The target is a stand-alone STAS domain from Bacillaceae, an anti-anti-sigma regulatory factor: MIDIVKYDDKIVVSFQQDINFETSRVMEETIESQSWNTSHLQIDLSSVRFIDSSGVRLLISWLYPLKDRMSIEMTGVSAPIKHILSICQLDQIVNIK

The starting design is a 67-residue minibinder: SIDDKNVIDLAEEILSELDDPKYKIFLEALKFFLKYYREEAKDDEKKKEVKKDIIKLLKLIKKEKSQ

Computed backbone of the complex, before any changes:
């Protein structure tokens, strides 16, 4: 559901499914079980076609506490997903490529 | 202990009263959740889940305001 690869100077998180009501609980449990000690967090959304309110809530709950501790980048973001993230101002705390 | 039947009213009250750029990410997310609740959540299970997300977001706002 989420693949996490930790390197010396970054962590890469790849979401393997859409982030929604059905998937967010398990994804959140995985995220909460991790230590996020890094200078750089890269989030790969190339396999994500859809995010609903639960997905947005998950991302805010996860990334807002990290925003002053590391650089956060999102990659593979489709235009519809980028639009949702921009509406919710998440592009203020992450660099969307 | 937020009552589910009152959560939408509280969210709308917060949106009408809070106008500080510091909270913009939370307020815009709250607007998005309310719109989704009204227009996209077609069944009772989805409406219930969106209400839970609204409650969690309201708790985050309250925590930030108390700091």
């Amino acid at each position: 559901m989420i693949d996490i690869v930790k390197y010396d100077d970054k962590i890469v998180v790849s979401f393997q499914q859409d982030i929604n009501f059905e998937t967010s609980r398990v994804m959140e449990e995985t995220i909460e079980s991790q230590s996020w000690n890094t200078s750089h967090l890269q989030i790969d959304l190339s396999s994500v076609r859809f995010i609903d309110s639960s997905g947005v809530r998950l991302l805010i709950s996860w990334l807002y506490p990290l925003k002053d501790r590391m650089s956060i980048e999102m990659t593979g973001v489709s235009a519809p997903i980028k639009h949702i993230l921009s509406i919710c101002q998440l592009d203020q705390i992450v660099n969307i490529k | 202990s937020i009552d589910d039947k009152n959560v939408i009213d509280l969210a709308e009250e917060i949106l009408s009263e809070l106008d500080d750029p510091k909270y913009k990410i939370f307020l815009e997310a709250l607007k998005f959740f309310l719109k989704y609740y009204r227009e996209e959540a077609k069944d009772d299970e989805k409406k219930k889940e969106v209400k839970k997300d609204i409650i969690k977001l309201l708790k985050l706002i309250k925590k930030e305001k108390s700091q």

The site is mostly helical. The target offers a largely nonpolar patch around Val56, Ile60, Tyr64 and Cys88, polar side chains at Ser53, Ser54 and Gln89, an aromatic ring at Phe21, and charges at Glu22, Arg25, Glu28 and Arg57. The binder faces it with helices 2 and 3.

All structures and binding outcomes here are computational predictions, and none has been measured. Each design is made from and compared with the baseline, meaning the best design so far.

Design 1 is F33I+D53E+L57F. Binder Phe33 rests on target Ser53, Val56 and Arg57, binder Asp53 hydrogen-bonds to target Ser54 and pairs with Arg57, and binder Leu57 has no stable contact. The design is predicted to bind more weakly. The new Phe57 reaches target Arg57 and Ile60, but Ile33 touches only target Ser53, and Glu53 keeps the salt bridge without the hydrogen bonds. Glutamate's extra carbon may put the acid out of register with the serine.

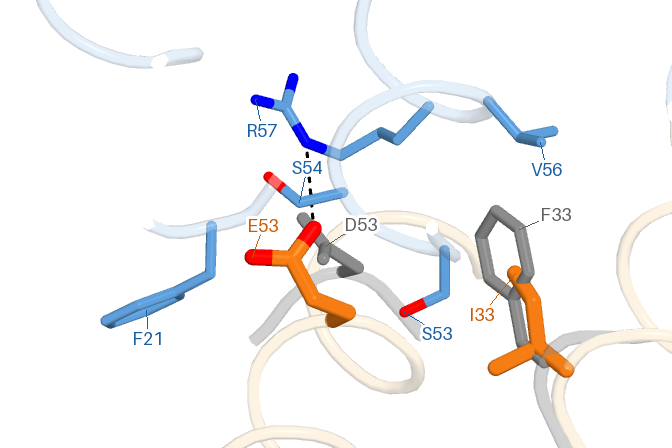
D53E and F33I beside target Ser53, Ser54, Val56 and Arg57, with old side chains gray, new ones orange and target residues blue. The close-ups each come from a single predicted structure, whose polar contacts are dashed; some don't hold up in repeat predictions, and the text doesn't count them.

Design 2, K24M+E28M+E49K, replaces binder Lys24 (against target Gln89), Glu28 (against target Cys88 and Gln89) and Glu49 (against target Phe21). It is predicted to bind far more weakly. No reliable binding pose emerges, so the loss cannot be traced to one swap.

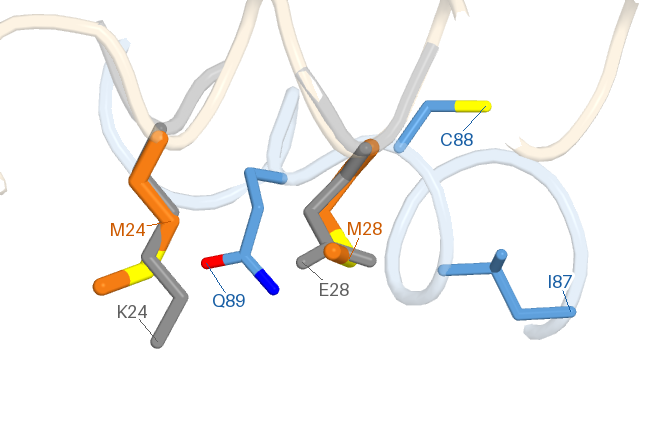
E28M and K24M, overlaid on the baseline pose, near target Ile87, Cys88 and Gln89.

Design 3 is F26M+F32L+V50M. Binder Phe26 lies against target Ile60 and Tyr64, Phe32 meets target Cys88, and Val50 grazes target Ser53. Predicted binding is much weaker. The binder's placement is uncertain, leaving no contacts to explain why.

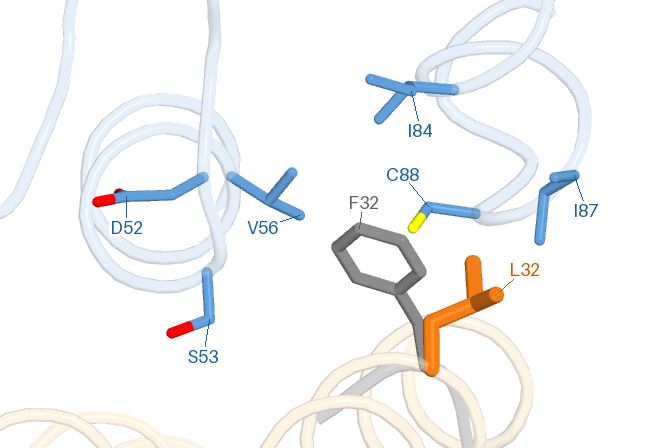
F32L, overlaid on the baseline pose, among target Val56, Ile84, Ile87 and Cys88.

Design 4 carries A29Y+F32M+F33N+E64L. Besides the binder's two contacting rings at 32 and 33, it changes Ala29, which brushes target Ile60 and Cys88, and Glu64, which leans on target Tyr64. It is predicted to bind far more weakly, with no dependable pose. A tyrosine may be too large for the space around alanine, though any of the swaps could contribute.

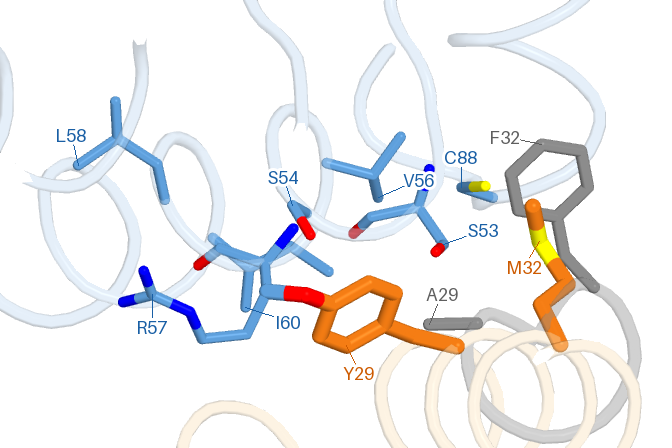
A29Y and F32M near target Val56, Arg57, Ile60 and Cys88.

In design 5, D19N+F26T+Y36K+I54V, binder Phe26 is the main contact involved, on target Ile60 and Tyr64. Binder Tyr36 skims target Asp52 and Ser53, while binder Asp19 and Ile54 make no lasting contact. Binding is predicted to be far weaker, and the model finds no convincing arrangement. Replacing two aromatic residues with polar ones may remove too much packing surface.

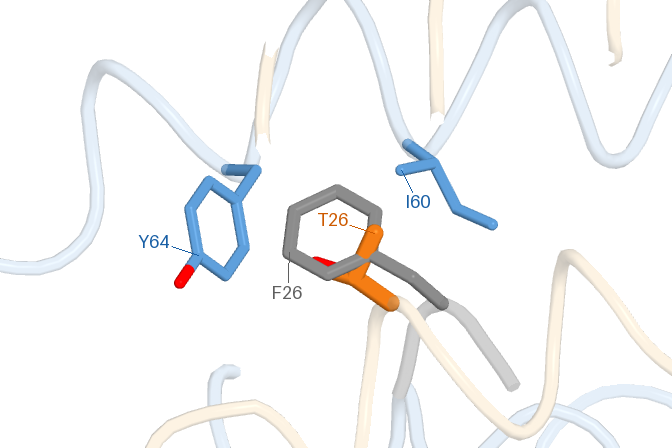
F26T beside target Ile60 and Tyr64.

Design 6, E28V+F33Q+Y36Q+D53R, alters binder residues facing target Cys88, Gln89 and the stretch from Asp52 to Arg57. It is predicted to bind more weakly, in a different pose. Binder Val28 now meets target Ser53 and Arg57, Gln33 hydrogen-bonds to target Tyr64, and Arg53 only grazes target Tyr64 and Gln89. Repulsion between the new arginine and target Arg57 could disfavor the original orientation.

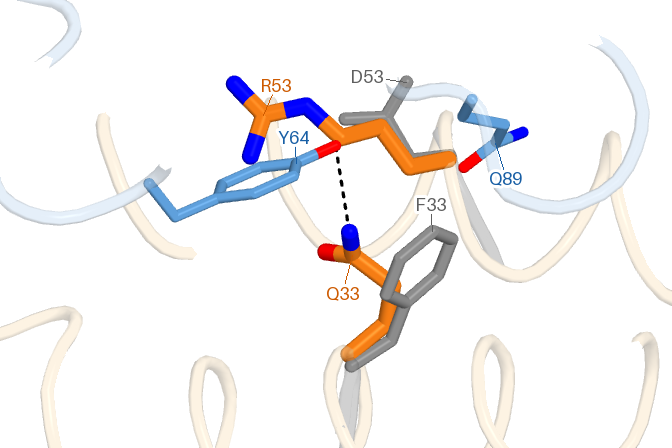
D53R and F33Q near target Tyr64 and Gln89, with the baseline binder overlaid on this design's pose.

Design 7 is F33S+E49Y+D53H. The old side chains supply packing on target Val56 and Phe21 and polar links to target Ser54 and Arg57. The prediction is for much weaker binding, without a trustworthy pose. One plausible cause is that histidine lacks the negative charge that suits target Arg57.

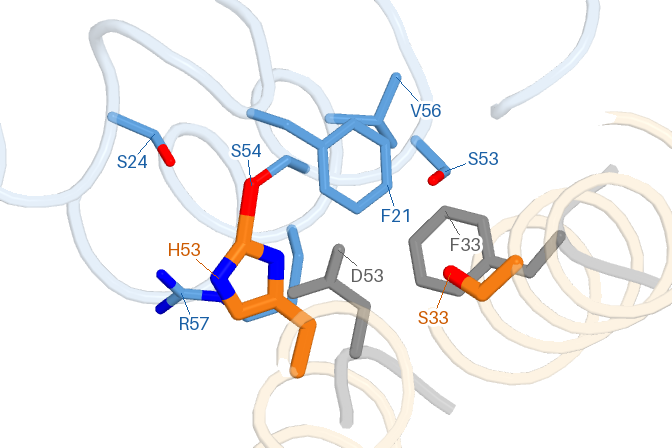
D53H and F33S near target Ser53, Ser54, Val56 and Arg57.

Design 8, F26V+F33I+D53E, shrinks the binder rings lying on target Ile60 and Val56, respectively, and lengthens the acid bonded to target Ser54. It is predicted to bind more weakly. Binder Val26 keeps target Tyr64 but loses Ile60, and Ile33 misses target Val56. Binder Glu53 again holds the salt bridge without the hydrogen bonds. Gains elsewhere, including a backbone hydrogen bond from binder Lys22 to target Tyr64, apparently do not compensate.

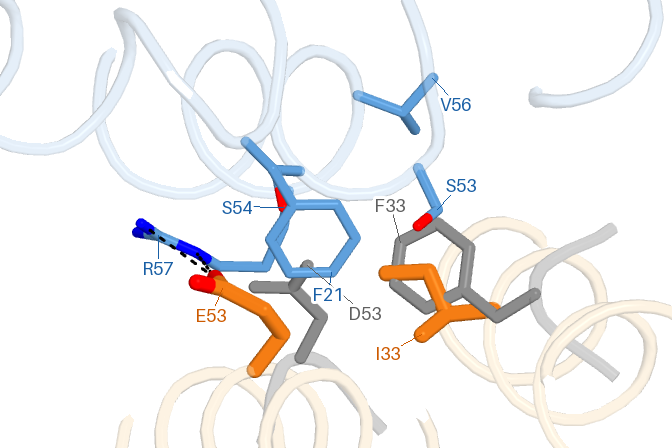
D53E and F33I with target Phe21, Ser53, Ser54, Val56 and Arg57.

Design 9 is A29W+F32K+Y36K+D53K. Binder Ala29 and Tyr36 touch the target lightly, Phe32 sits on target Cys88, and Asp53 pairs with target Arg57. This binder is predicted to bind far more weakly and cannot be placed with confidence. Lysine probably suits neither the nonpolar patch nor a position facing arginine.

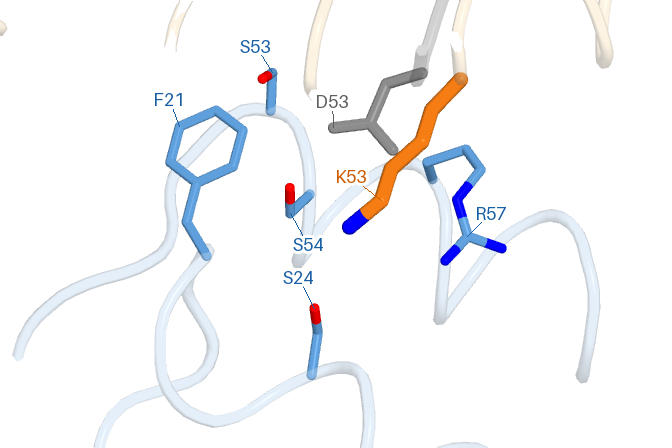
D53K, overlaid on the baseline pose, near target Ser53, Ser54 and Arg57.

Design 10 makes one swap, E28S, where binder Glu28 lies against target Cys88 and Gln89. It is predicted to bind more tightly and becomes the baseline. Serine keeps both contacts, and binder Lys46 now reaches target Phe21. The glutamate had no salt bridge to the target, so a small neutral residue may cost less to shield from water.

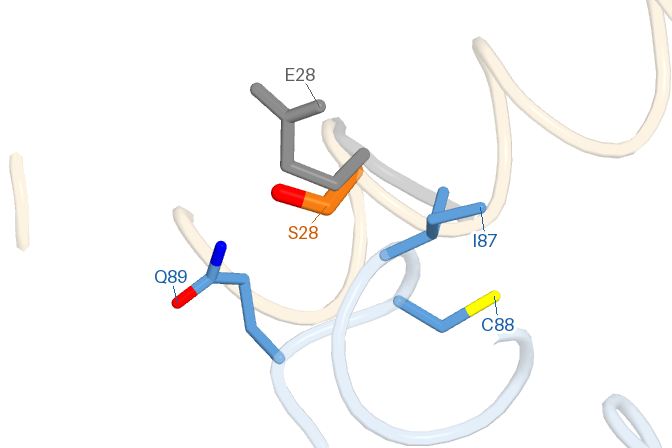
E28S beside target Ile87, Cys88 and Gln89.

Design 11 is F32D alone. In the new baseline, binder Phe32 nestles among target Val56, Ile84, Ile87 and Cys88. Predicted binding becomes far weaker, and no credible pose remains. The likely reason is that aspartate both removes hydrophobic packing and brings a charge into nonpolar surroundings.

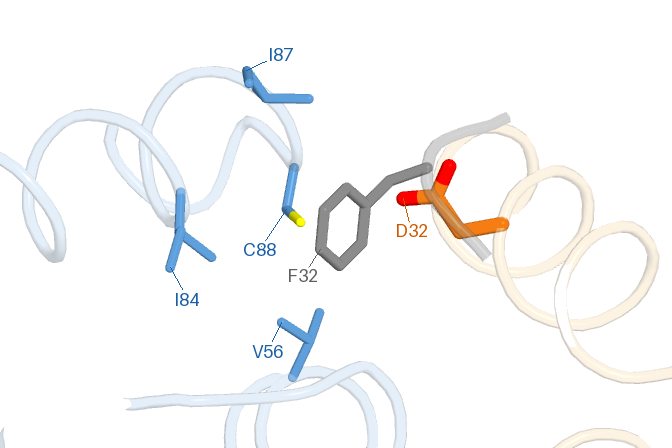
F32D among target Val56, Ile84, Ile87 and Cys88.

Design 12, D19N+F32P+Y36F+D53E, changes that same ring and the binder's noncontacting Asp19. It also replaces binder Tyr36, now on target Asp52, and Asp53, now hydrogen-bonded to target Ser53 and Ser54. It is predicted to bind much more weakly. Binder Pro32 scarcely reaches target Ser53, Phe36 has no lasting contact, and Glu53 trades the hydrogen bonds for a salt bridge to target Arg57. Proline vacates the nonpolar patch and may also distort helix 2.

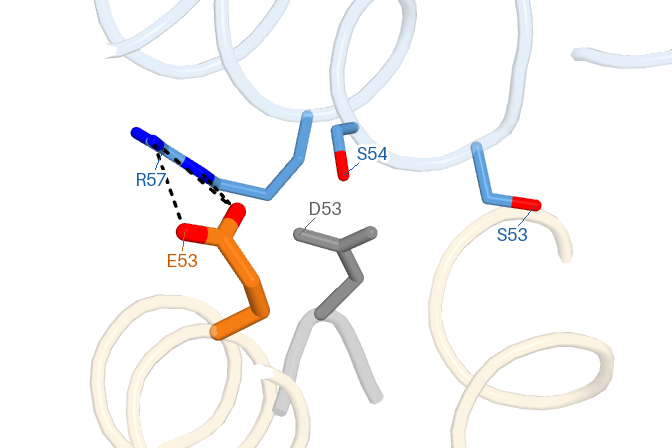
D53E beside target Ser53, Ser54 and Arg57.

Design 13 is E13K+F33S+E49L. Binder Glu13, on helix 1, has no stable target contact, Phe33 covers target Ser53, Val56 and Arg57, and Glu49 meets target Phe21. The combination is predicted to bind more tightly, and all three swaps join E28S in the baseline. Binder Leu49 lies on target Phe21 and makes a backbone hydrogen bond to target Arg25. Binder Ser33 only grazes target Ser53, which binder Phe32 now contacts. Leucine plausibly suits an aromatic neighbor better than glutamate does, though no swap is isolated. F33S also appeared in design 7, so it is tolerable in at least some company.

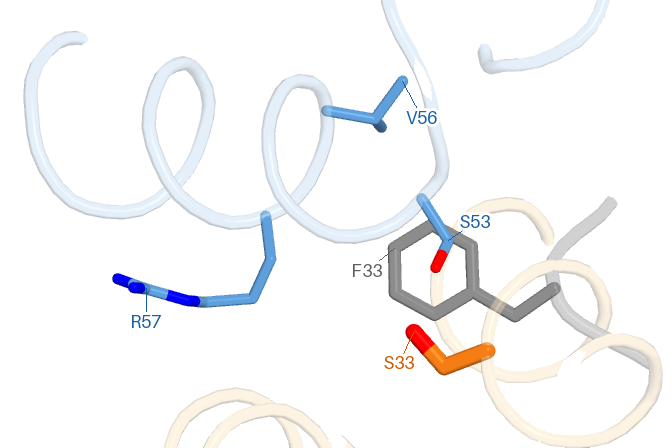
F33S beside target Ser53, Val56 and Arg57.

Design 14 carries F26S+F32Y+K56R+L57F. Binder Phe26 and Phe32 cover the nonpolar patch, while binder Lys56 and Leu57 both touch target Arg57, the lysine also pairing with target Glu28. Far weaker binding is predicted, with no reliable pose. Hydroxyl groups may be poorly accommodated on the patch, but the bulkier helix 3 residues could also matter.

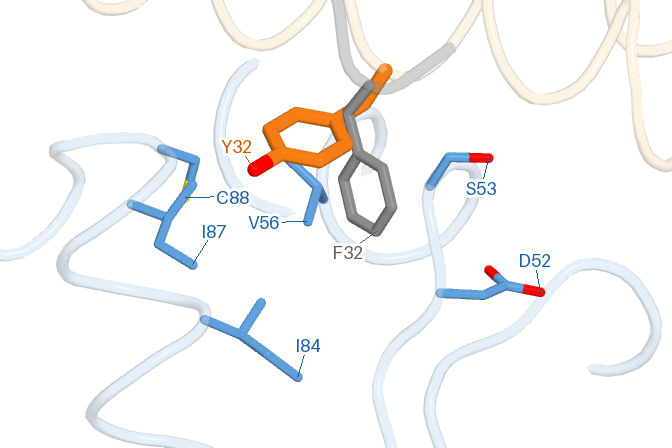
F32Y among target Asp52, Ser53, Val56 and Cys88.

Design 15 is K24S, at a binder lysine that rests on target Gln89. Predicted binding is essentially unchanged, so the baseline keeps Lys24. Binder Ser24 and Ser28 both hydrogen-bond to target Gln89, perhaps merely replacing bonds to water.

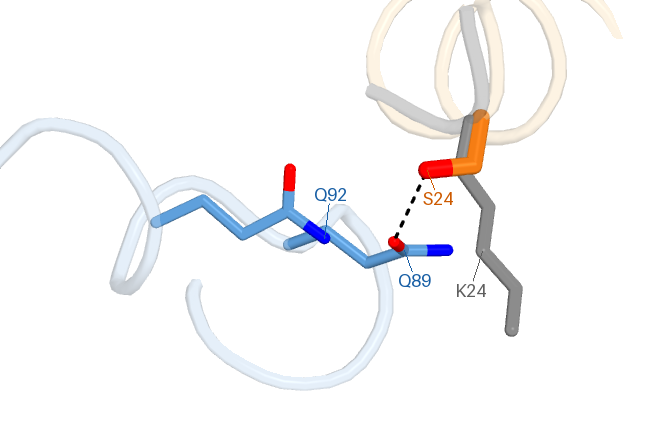
K24S near target Gln89 and Gln92.

Design 16 is I25F+L49F+K52Q+L60G. Binder Ile25 fits among target Ile60, Tyr64, Gln89, Leu90 and Ile93. On helix 3, Leu49 meets target Phe21, Lys52 brushes target Arg25, and Leu60 touches target Ser61. The design is predicted to bind much more weakly. Binder Phe25 loses target Ile60 and Leu90 while gaining Gln92, and Gly60 loses contact. Binder Phe49 retains its partners, and Gln52 stays marginal. The ring at 25 may fit less deeply, and glycine may loosen the helix.

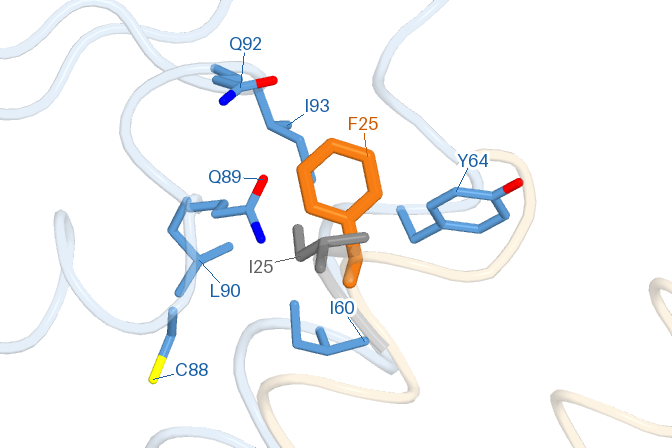
I25F among target Ile60, Tyr64, Gln89, Leu90, Gln92 and Ile93.

Design 17 is F26I+F32L+K46R+K52E. Binder Phe26 contacts target Ile60 and Tyr64, and Phe32 contacts target Asp52, Ser53, Val56 and Cys88. Binder Lys46 has no steady partner in this baseline, and Lys52 just reaches target Arg25. The design is predicted to bind more tightly, and all four swaps carry forward. Binder Arg46 lies on target Phe21 and forms a salt bridge with target Glu22, while Glu52 forms one with target Arg25. Binder Ile26 keeps target Tyr64, and Leu32 keeps target Val56 and Cys88. Better charge matching with hydrophobic contact preserved is a likely explanation, but the credit belongs to the set.

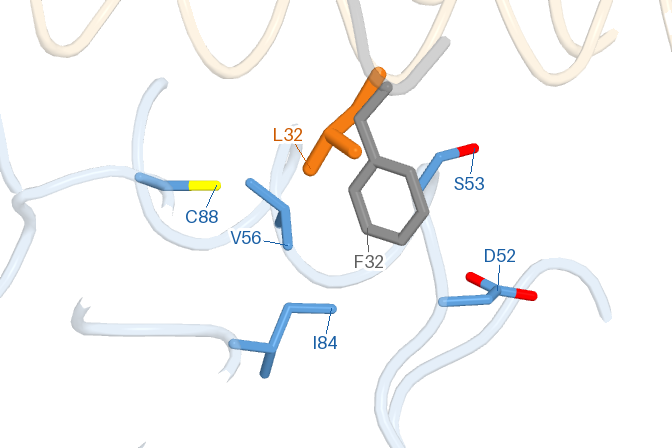
F32L near target Asp52, Ser53, Val56, Ile84 and Cys88.

Design 18, K24S+D44E+K51I, changes binder Lys24, on target Gln89, and two helix 3 residues without stable target contacts. It is predicted to bind far more weakly, and its pose is unresolved. The contacts do not explain this. K24S made little difference on an earlier baseline, which points tentatively to the other swaps or to the combination.

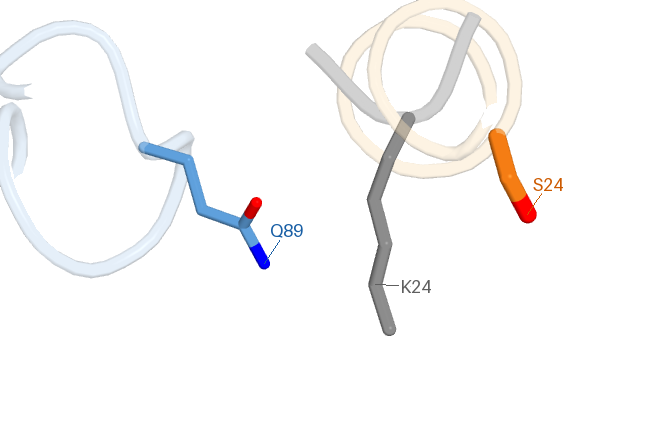
K24S, overlaid on the baseline pose, beside target Gln89.

The best overall is design 17, which carries E13K+F26I+E28S+F32L+F33S+K46R+E49L+K52E. Its interface is modelled with confidence, and it is predicted to bind far more tightly than the starting design.

Its sequence is: SIDDKNVIDLAEKILSELDDPKYKIILSALKLSLKYYREEAKDDERKKLVKEDIIKLLKLIKKEKSQ

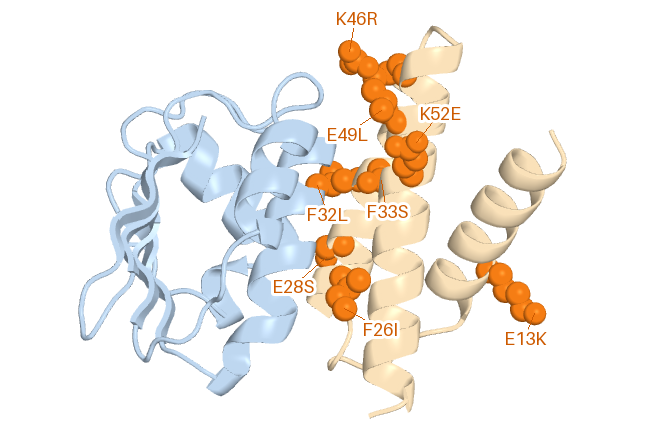
The whole final complex, with the target pale blue, the binder pale orange and side chains that differ from the start as orange spheres.

The predictions favor a binder with a hydrophobic helix 2 face, in which Ile25, Ile26, Ala29 and Leu32 cover target Val56, Ile60, Tyr64 and Cys88. Aromatic rings are not required at binder positions 26, 32 or 33, but 32 should stay nonpolar, and serine is preferred to glutamate at 28. Those last two preferences have the most direct support, from single swaps.

On helix 3, they favor leucine at 49 against target Phe21, surrounded by complementary charges: binder Arg46 for target Glu22, Glu52 for target Arg25, and Lys56 for target Glu28. Binder Asp53 is worth keeping for its links to target Arg25, Ser54 and Arg57. Every design that replaces it, even with glutamate, is predicted to bind more weakly, although each carries other swaps too. With the same caveat, the predictions argue against polar residues at binder position 26, large rings at 25 or 29, proline at 32 and glycine at 60.